# Designing a nanobody against a ferredoxin

The target is a ferredoxin from Chlorobiales.

Target sequence: MRFSHHLFTCTNTATCAQYGSEEIQQYLKARLKELKLHREIRANKSGCLDACGFSPVTVIYPEGIWYRITTVEEAEEILRQHILGGKPVERLMVRDLNPHYNFSKEHTTSASGS

Starting nanobody, numbered sequentially along the chain: QVQLVESGGGLVQPRGSLRLSCAASGFTDKILLFSWYRQAPGKEREMVSTIYYRLGHLNYSDSVKGRFTISRDNAKNTVYLHMNSLKPEDTAVYYCNALDLDTDPWGQGTQVTVSS

Computed backbone of the complex, before any changes:
């Protein structure tokens, strides 16, 4: 692959842009440049990704992981944990857009471990 | 918290060599990358080199490519900057920086002076 990761943030004006997706894409692009990763990791704006009900949406390849990112803090968390750390941020994933992902258990079984 | 301590700075002649060390302590299992930065008097701090733990590649600023090498020793939680063919414009305070899941710790800096 040309990039180790490729991020596509929908900035379609009719859907995703009204939820601040352009700010999210601009944050990711700037942060990758600060970290000197902008030649190996690409953060693009995109048109419609056929995910209008889940706006604002970002998908990350090669894993094909779909996120709803609404704040720069969430974007930074994904950058650190998923992109740099290799572990998707499951709570930010849009479950309907990740049908083949093997999610860990939603609830901790704290009482059963005593 | 991750704590970083640089060492190895000093005075060196042009075309000389130095090795800087950055020793990390604390919760080091969450570290995602290490960077060396430098700041010359009257200039903005600039990235010199970065090592990315999971991505497995290295990055260098254009001004140091071919002269500086970043490496790591995971057993010692230490990152090195091997500086060769030093020039007076390499004179700066060199800082170690790490990125972990939650924080961006910095070292205190070590002075490198290349005589003119």

Every structure and outcome here comes from prediction, and nothing has been measured.

## CDR3 and the neighbouring loops

Binder L33 in CDR1 grazes target L35 and L84, while D104 in CDR3 forms salt bridges with target R31 and R80. Is L33Y+D104Y predicted to be favourable or unfavourable for binding?

Very unfavourable, so the starting design remains the reference for comparison. The variant has no reliable pose. Losing the negative charge beside two arginines may contribute, though the bulkier residue at 33 could too.

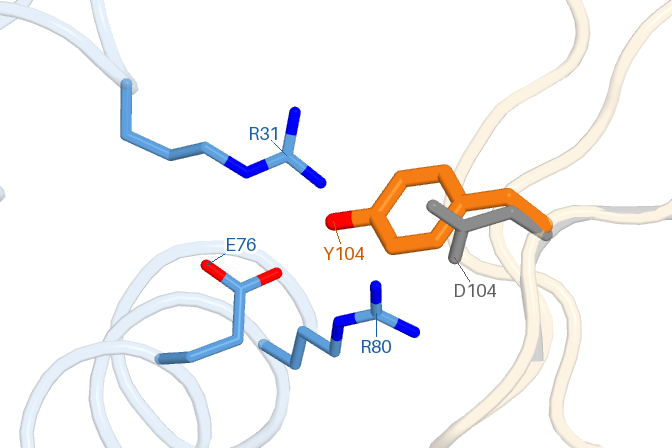
D104Y, laid onto the earlier pose near target R31 and R80, with the old side chain gray, the new one orange and target residues blue. Dashes in these pictures mark polar contacts in a single prediction; the text goes by what most predictions agree on, which may be fewer bonds.

Binder L55 in CDR2 rests on target L37, and L99 in CDR3 on target L35 and R80. How does predicted binding shift, if at all, with L55I+L99Y?

It shifts sharply downward, and the reference stays. No dependable pose emerges. Both sites may be sensitive to shape, since isoleucine branches nearer the backbone and tyrosine adds a rigid ring.

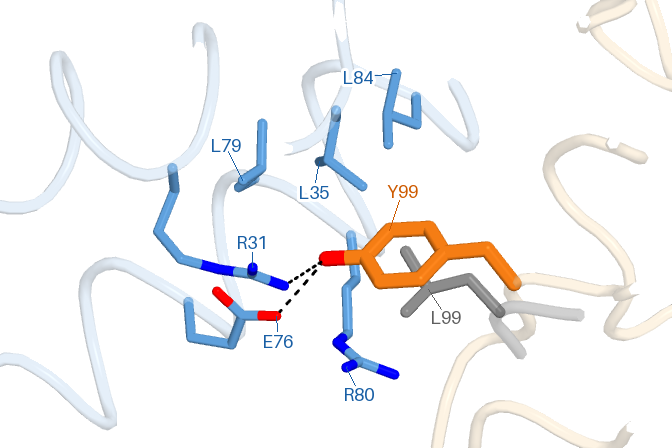
L99Y with target R31, L35, R80 and L84.

In CDR2, binder R54 lies against target L84, G85 and G86, and H57 brushes target L37 and E40. D102 in CDR3 skims target R80. Is R54N+H57I+D102Y expected to increase affinity?

Yes, an increase is expected, and this becomes the reference. I57 now packs against target E40, but N54 keeps only G85, Y102 remains peripheral, and binder L99 leaves target L35. These contacts do not readily explain the gain.

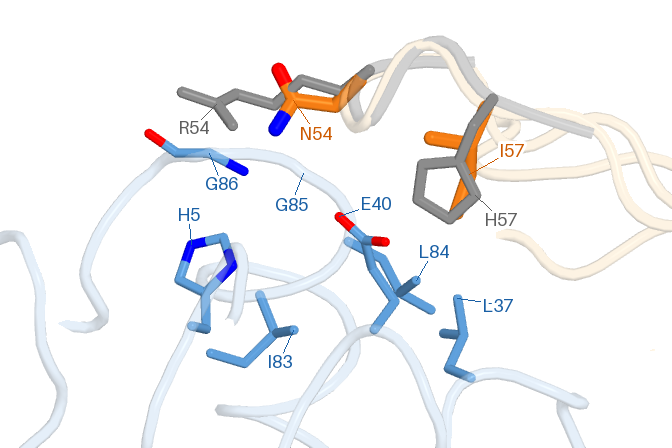
R54N and H57I with target L37, E40, L84, G85 and G86.

Binder L32 in CDR1 touches target R80 and L84, and L33 now also meets L84. Binder I57 contacts target E40, and L101 in CDR3 contacts target R80 and Q81. Is modelled binding diminished in L32S+L33F+I57V+L101S?

Yes, greatly, and the reference is unchanged. The variant cannot be placed with confidence. The two serines remove nonpolar surface from the target helix carrying R80, a plausible cost among four mutations.

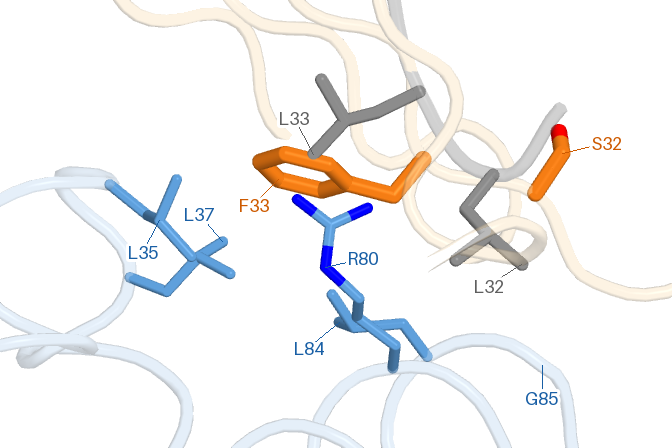
L32S and L33F with target L35, R80 and L84.

## CDR1 and CDR2 at the helix ends

Binder D29 and F34 in CDR1 make no steady contact, while L32 rests on target R80 and L84. Y52 in CDR2 hydrogen-bonds to the backbone of target L35 and touches L37. Is D29L+L32Y+F34Y+Y52F favourable or unfavourable in the prediction?

Neither; it looks neutral and is not carried forward. L29 and Y34 stay clear of the target, while Y32 adds target G85. F52 lacks the bonding hydroxyl but meets target L35, L37 and L84, so extra packing may offset the lost bond.

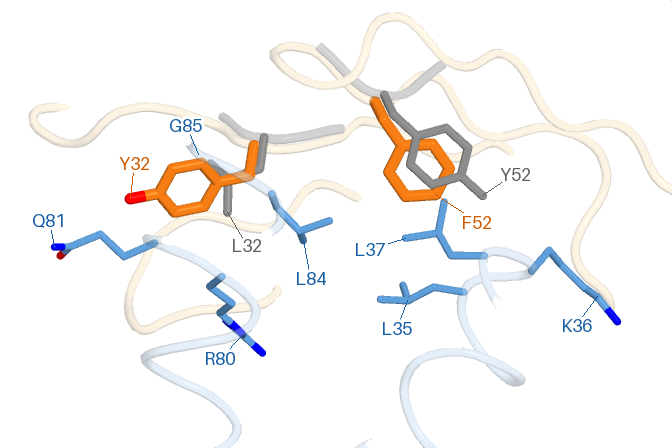
L32Y and Y52F with target L35, L37, R80, L84 and G85.

Binder L55 and I57 lie on target L37 and E40 respectively. Binder L101 contacts target R80 and Q81, and Y102 grazes R80. Which way does computed binding move with L55R+I57F+L101Y+Y102G?

It moves far downward, leaving the reference in place. F57, Y101 and G102 keep their predecessors' partners, but R55 abandons target L37 and only brushes S4, H5 and I83. Binder Y52 loses its hydrogen bond and N54 its packing. Replacing a hydrophobic contact with a long, charged side chain may unsettle CDR2.

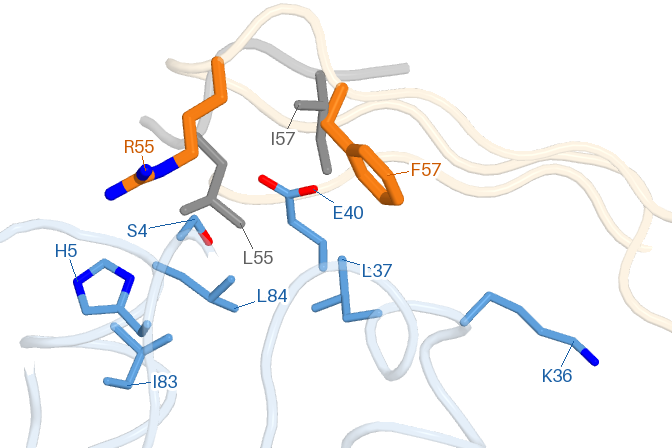
L55R and I57F with target S4, H5, L37, E40 and I83.

Binder L33 touches target L84, L99 touches target R80, and L101 touches both R80 and Q81. Binder D104 pairs with R80. Should L33S+L99A+L101G+D104E raise the predicted affinity?

No; a large decrease is expected, and the reference holds. There is no trustworthy pose. Glutamate preserves the charge, but shrinking three leucines at once probably strips away too much packing.

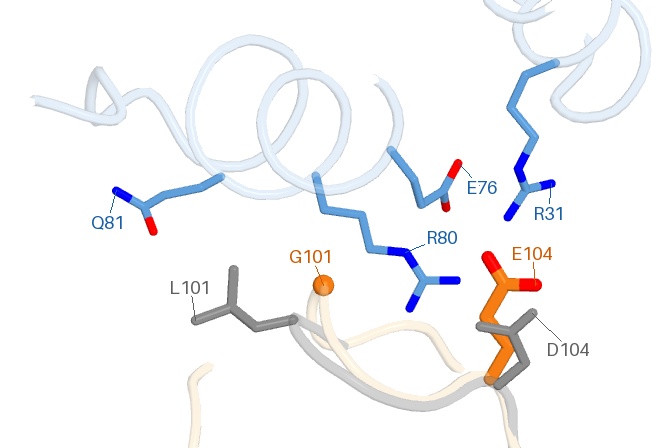
L101G and D104E, laid onto the earlier pose near target R31, R80 and Q81.

Binder L33 sits against target L84, while L58 in CDR2 has no lasting contact. In CDR3, L99 rests on target R80, to which T103 makes a backbone hydrogen bond. Does L33A+L58I+L99M+T103I diminish predicted binding?

No; it is enhanced, and the variant becomes the reference. A33 and I58 have no steady contact, M99 keeps target R80, and I103 only grazes it in this model. Binder Y52 gains target L84. Perhaps the smaller alanine makes room for that ring, although no single mutation can be credited.

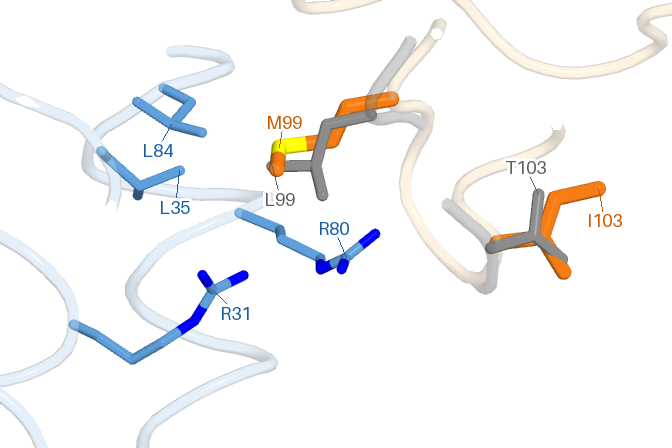
L99M and T103I with target R31, L35, R80 and L84.

## Around target R80 and the nearby leucines

Binder L32 covers target R80 and L84, and M99 also lies along R80. Do the predictions make L32D+M99W favourable or unfavourable?

Strongly unfavourable, and the reference is kept. D32 retains only target L84, while W99 spreads over L35, R80 and L84. A carboxylate beside leucine is probably costly because it must shed water. Tryptophan may also be too bulky, which would fit the earlier result with tyrosine at 99.

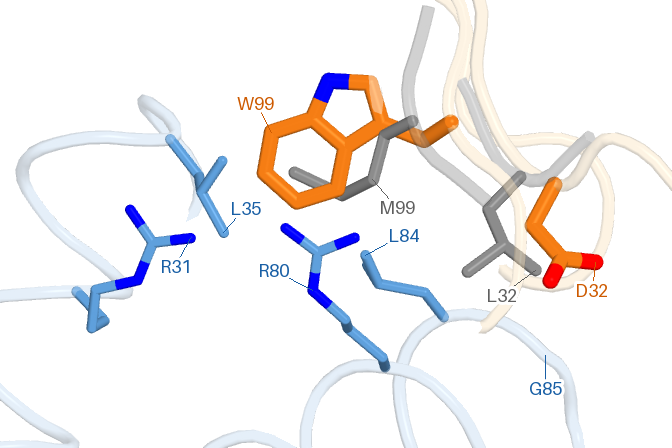
M99W and L32D with target L35, R80 and L84.

Binder I103 lightly touches target R80, and D104 forms a salt bridge with it. What shift in binding is predicted for I103L+D104L?

A downward one, so the reference stands. L103 makes a backbone hydrogen bond to R80 and binder M99 gains target L84, but L104 has no steady contact. The missing charge pair is the likeliest explanation.

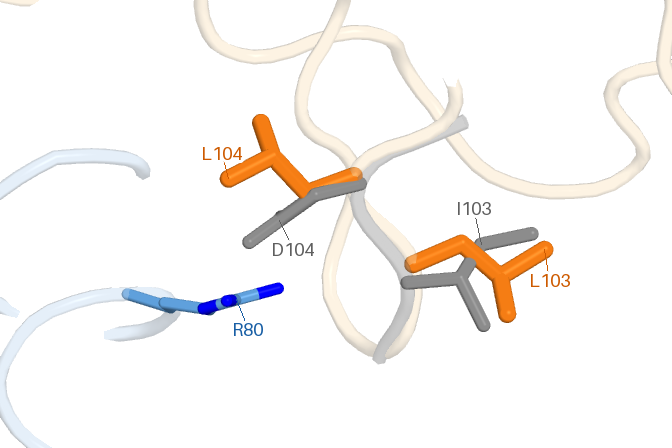
I103L and D104L with target R80.

Binder Y52 hydrogen-bonds to the backbone of target L35 and packs among L35, L37 and L84. Binder Y102 skims target R80. Is higher affinity expected from Y52H+Y102F?

No; a decrease is expected, and neither mutation is kept. H52 preserves the bond but loses target L84, while F102 stays peripheral. Binder L55 and M99 gain target I41 and L35 respectively. The smaller, more polar histidine probably fills the leucine patch less well.

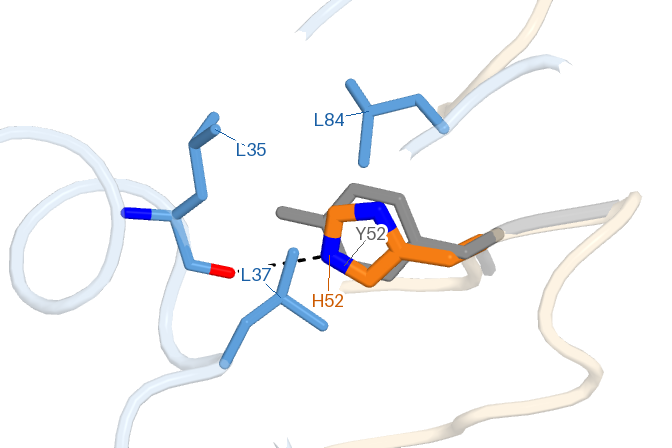
Y52H with target L35, L37 and L84.

Binder K30 in CDR1 brushes target G85, on which N54 packs. Binder Y102 grazes target R80, the salt-bridge partner of D104. Is computed binding diminished by K30Y+N54M+Y102W+D104W?

Yes, severely, and the reference remains. Y30 hydrogen-bonds to the backbone of target G85, M54 keeps G85, and W102 skims target E77 and R80. W104 lies on target R31 and L35, but this packing apparently cannot stand in for the salt bridge.

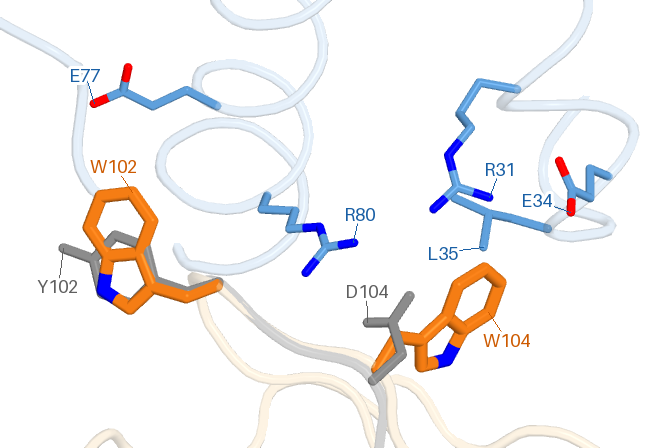
D104W and Y102W with target R31, L35, E77 and R80.

## CDR2 and the target loops

Binder Y52 bonds to the backbone of target L35 amid three leucines, and N59 in CDR2 bonds to the backbone of target K36. Is Y52L+N59E modelled as favourable or unfavourable?

Unfavourable, so it is set aside. Both bonds vanish, L52 keeps only target L37 and L84, and E59 sits near the like charge of target E40. Binder L55 and I57 also leave target L37. Repulsion and poorer packing probably outweigh new salt bridges from binder D62 and D104 to target R39 and R31 respectively.

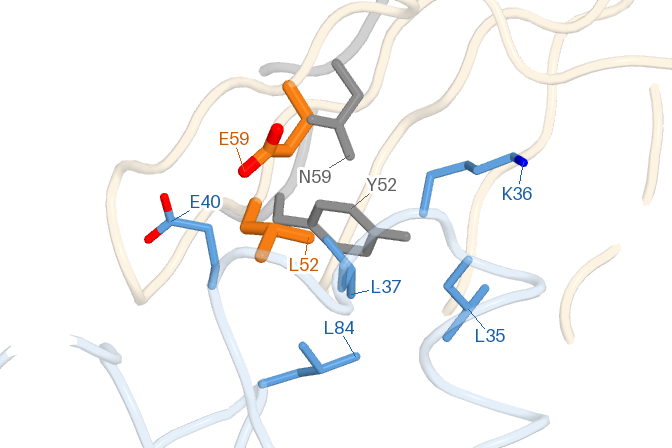
Y52L and N59E with target L35, K36, L37, E40 and L84.

Binder N54 touches target G85, and N59 hydrogen-bonds to the backbone of target K36. How, if at all, does N54F+N59Y shift predicted binding?

It shifts upward, giving a new reference. F54 covers target L84, G85 and G86, Y59 trades the bond for packing on K36, and binder framework residue M47 gains target L35. Glycines leave backbone exposed for a flat ring to lie on, and lysine offers a nonpolar stem, so either aromatic residue could help.

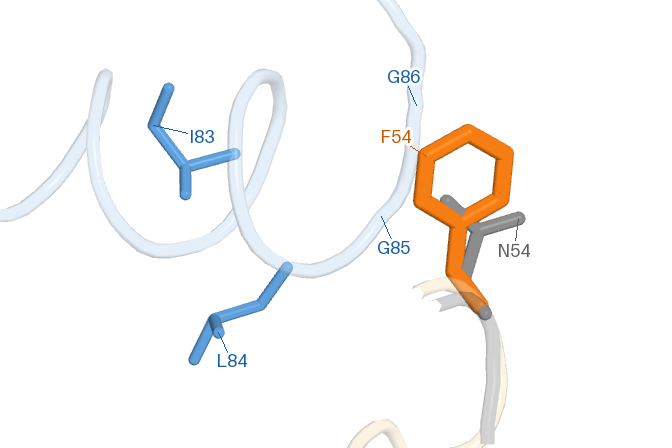
N54F with target I83, L84, G85 and G86.

Binder L32 contacts target R80 and L84, F54 spans target L84 to G86, Y59 rests on target K36, and D104 pairs with target R80. Is L32Y+F54N+Y59N+D104T expected to improve affinity?

No; a decrease is expected, and the reference is retained. Y32 adds target Q81 and G85, and N59 regains its bond, but N54 covers only G85. T104 offers R80 just a hydrogen bond. Binder M99 gains target L35 and L84, while M47 loses L35. Giving up both rings and the charge pair likely explains the decline.

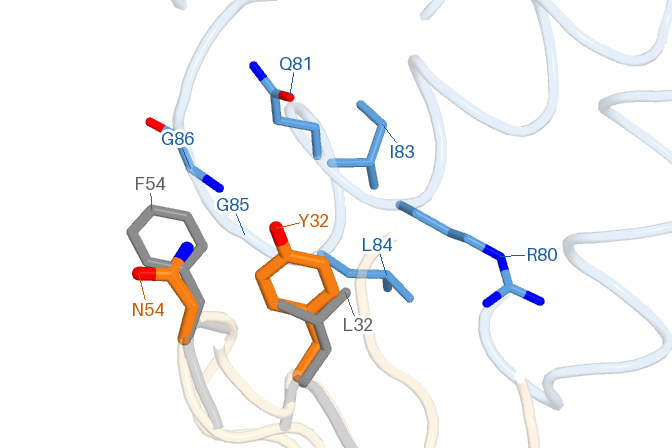
L32Y and F54N with target R80, Q81, L84, G85 and G86.

## The edges of the contact surface

Binder L32 rests on target R80 and L84, and Y59 on target K36. Binder Y102 brushes R80, while D104 forms its salt bridge. Does predicted binding weaken with L32M+Y59F+Y102F+D104Y?

Yes, it is diminished, and the reference stays. M32, F59 and F102 keep the same partners, and binder M99 gains target L84. Y104 merely grazes target R31, L35 and R80, again suggesting that the lost charge matters.

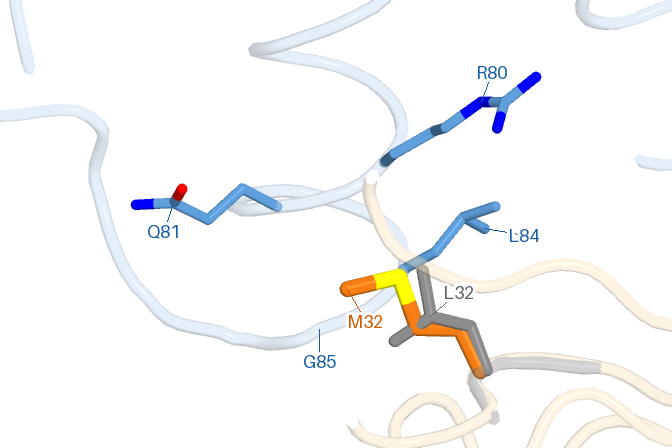
L32M with target R80, Q81, L84 and G85.

Binder I57 packs against target L37 and E40, and Y102 lightly touches target R80. Is I57F+Y102N likely to be favourable or unfavourable for computed binding?

Neither; it looks neutral, and the reference is unchanged. Both new residues keep the old contacts. Binder K30 gains a bond to the backbone of target G85, while Y52 loses packing on target L35. Position 57 seems to accept a ring, and the exposed edge at 102 seems tolerant.

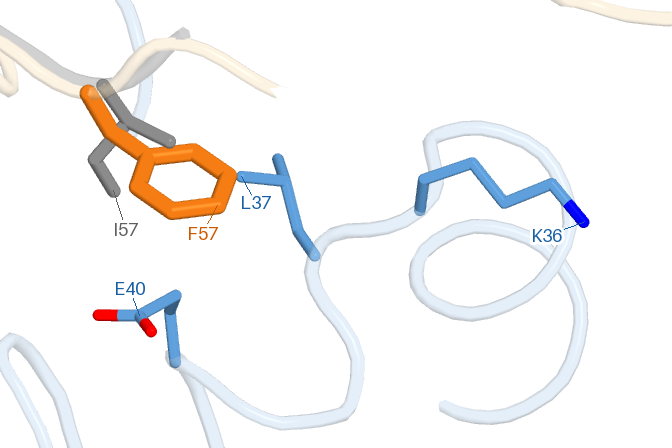
I57F with target K36, L37 and E40.

Binder L32 meets target R80 and L84, F54 covers target L84 to G86, and I57 touches target L37 and E40. Where does modelled binding go with L32M+F54D+I57S?

It goes down, and these mutations are dropped. M32 exchanges target R80 for G85, D54 keeps only G85, and S57 hydrogen-bonds to target E40 but leaves L37. Binder Y52 also loses packing on target L35. One new bond probably cannot repay so much lost nonpolar contact.

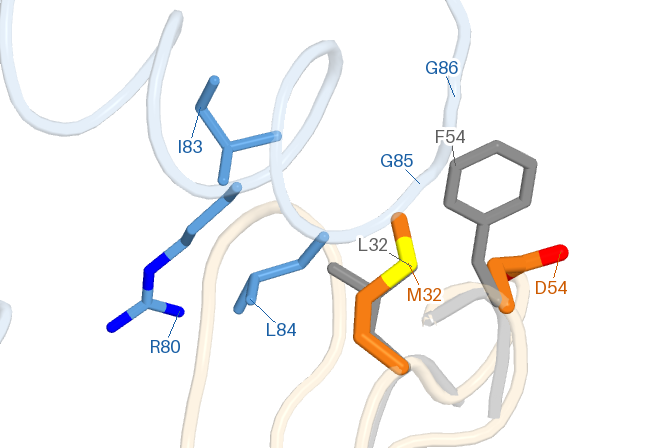
L32M and F54D with target R80, L84, G85 and G86.

Binder L32 lies on target R80 and L84, and Y59 on target K36. In CDR3, D100 makes a backbone hydrogen bond to target R80, and L101 touches target Q81. Is a gain in affinity predicted for L32F+Y59R+D100E+L101G?

No; a decrease is expected, and the reference holds. F32 adds target Q81 and G85, and R59 bonds to the K36 backbone and pairs with target E40. G101 gains a backbone bond to R80 but leaves Q81. E100 loses its bond to R80, as does binder I103, which has one in the current reference. Binder M47 also leaves target L35. Disturbing the CDR3 backbone may outweigh these and other new contacts.

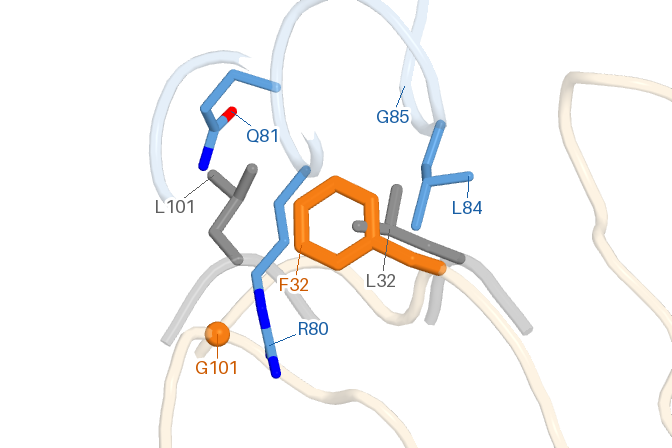
L32F and L101G with target R80, Q81, L84 and G85.

## What the target asks of a binder

The best design is the reference reached with N54F+N59Y. It differs from the start by L33A+R54F+H57I+L58I+N59Y+L99M+D102Y+T103I, has a confidently modelled interface, and is predicted to bind far better.

Final sequence: QVQLVESGGGLVQPRGSLRLSCAASGFTDKILAFSWYRQAPGKEREMVSTIYYFLGIIYYSDSVKGRFTISRDNAKNTVYLHMNSLKPEDTAVYYCNAMDLYIDPWGQGTQVTVSS

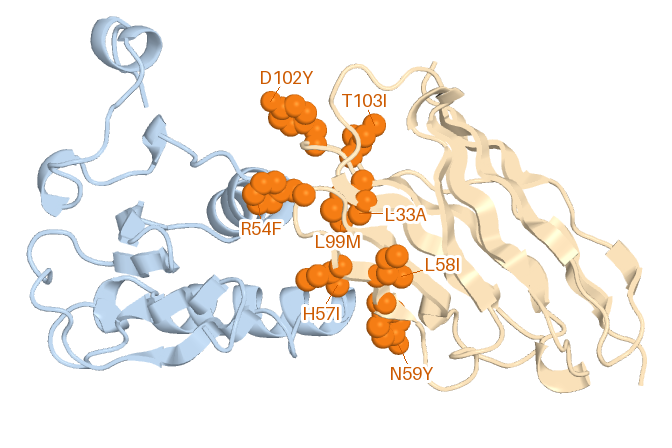
The whole final complex, with the target pale blue, the binder pale orange and side chains that differ from the start as orange spheres.

The predictions favor surrounding target R80 with nonpolar packing from binder L32 and M99, backbone hydrogen bonds from D100 and I103, and a salt bridge from D104, with L101 on neighbouring target Q81. Every step that replaces D104 fares worse, though none changes it alone.

On target L35, L37 and L84, they favor a six-membered aromatic ring at binder 52, supported by M47, L55 and a sizeable hydrophobic residue at 57. They also favor the pairing of binder F54 over target L84 to G86 with Y59 along target K36. Binder 102 appears more forgiving.

Since mutations always come in groups, the cautions are inferences. The predictions argue against losing the charge at binder 104, placing rings at 99 or bulk at 33, shrinking 101, and putting charged residues at 32 or 55 or an acid at 59 near target E40.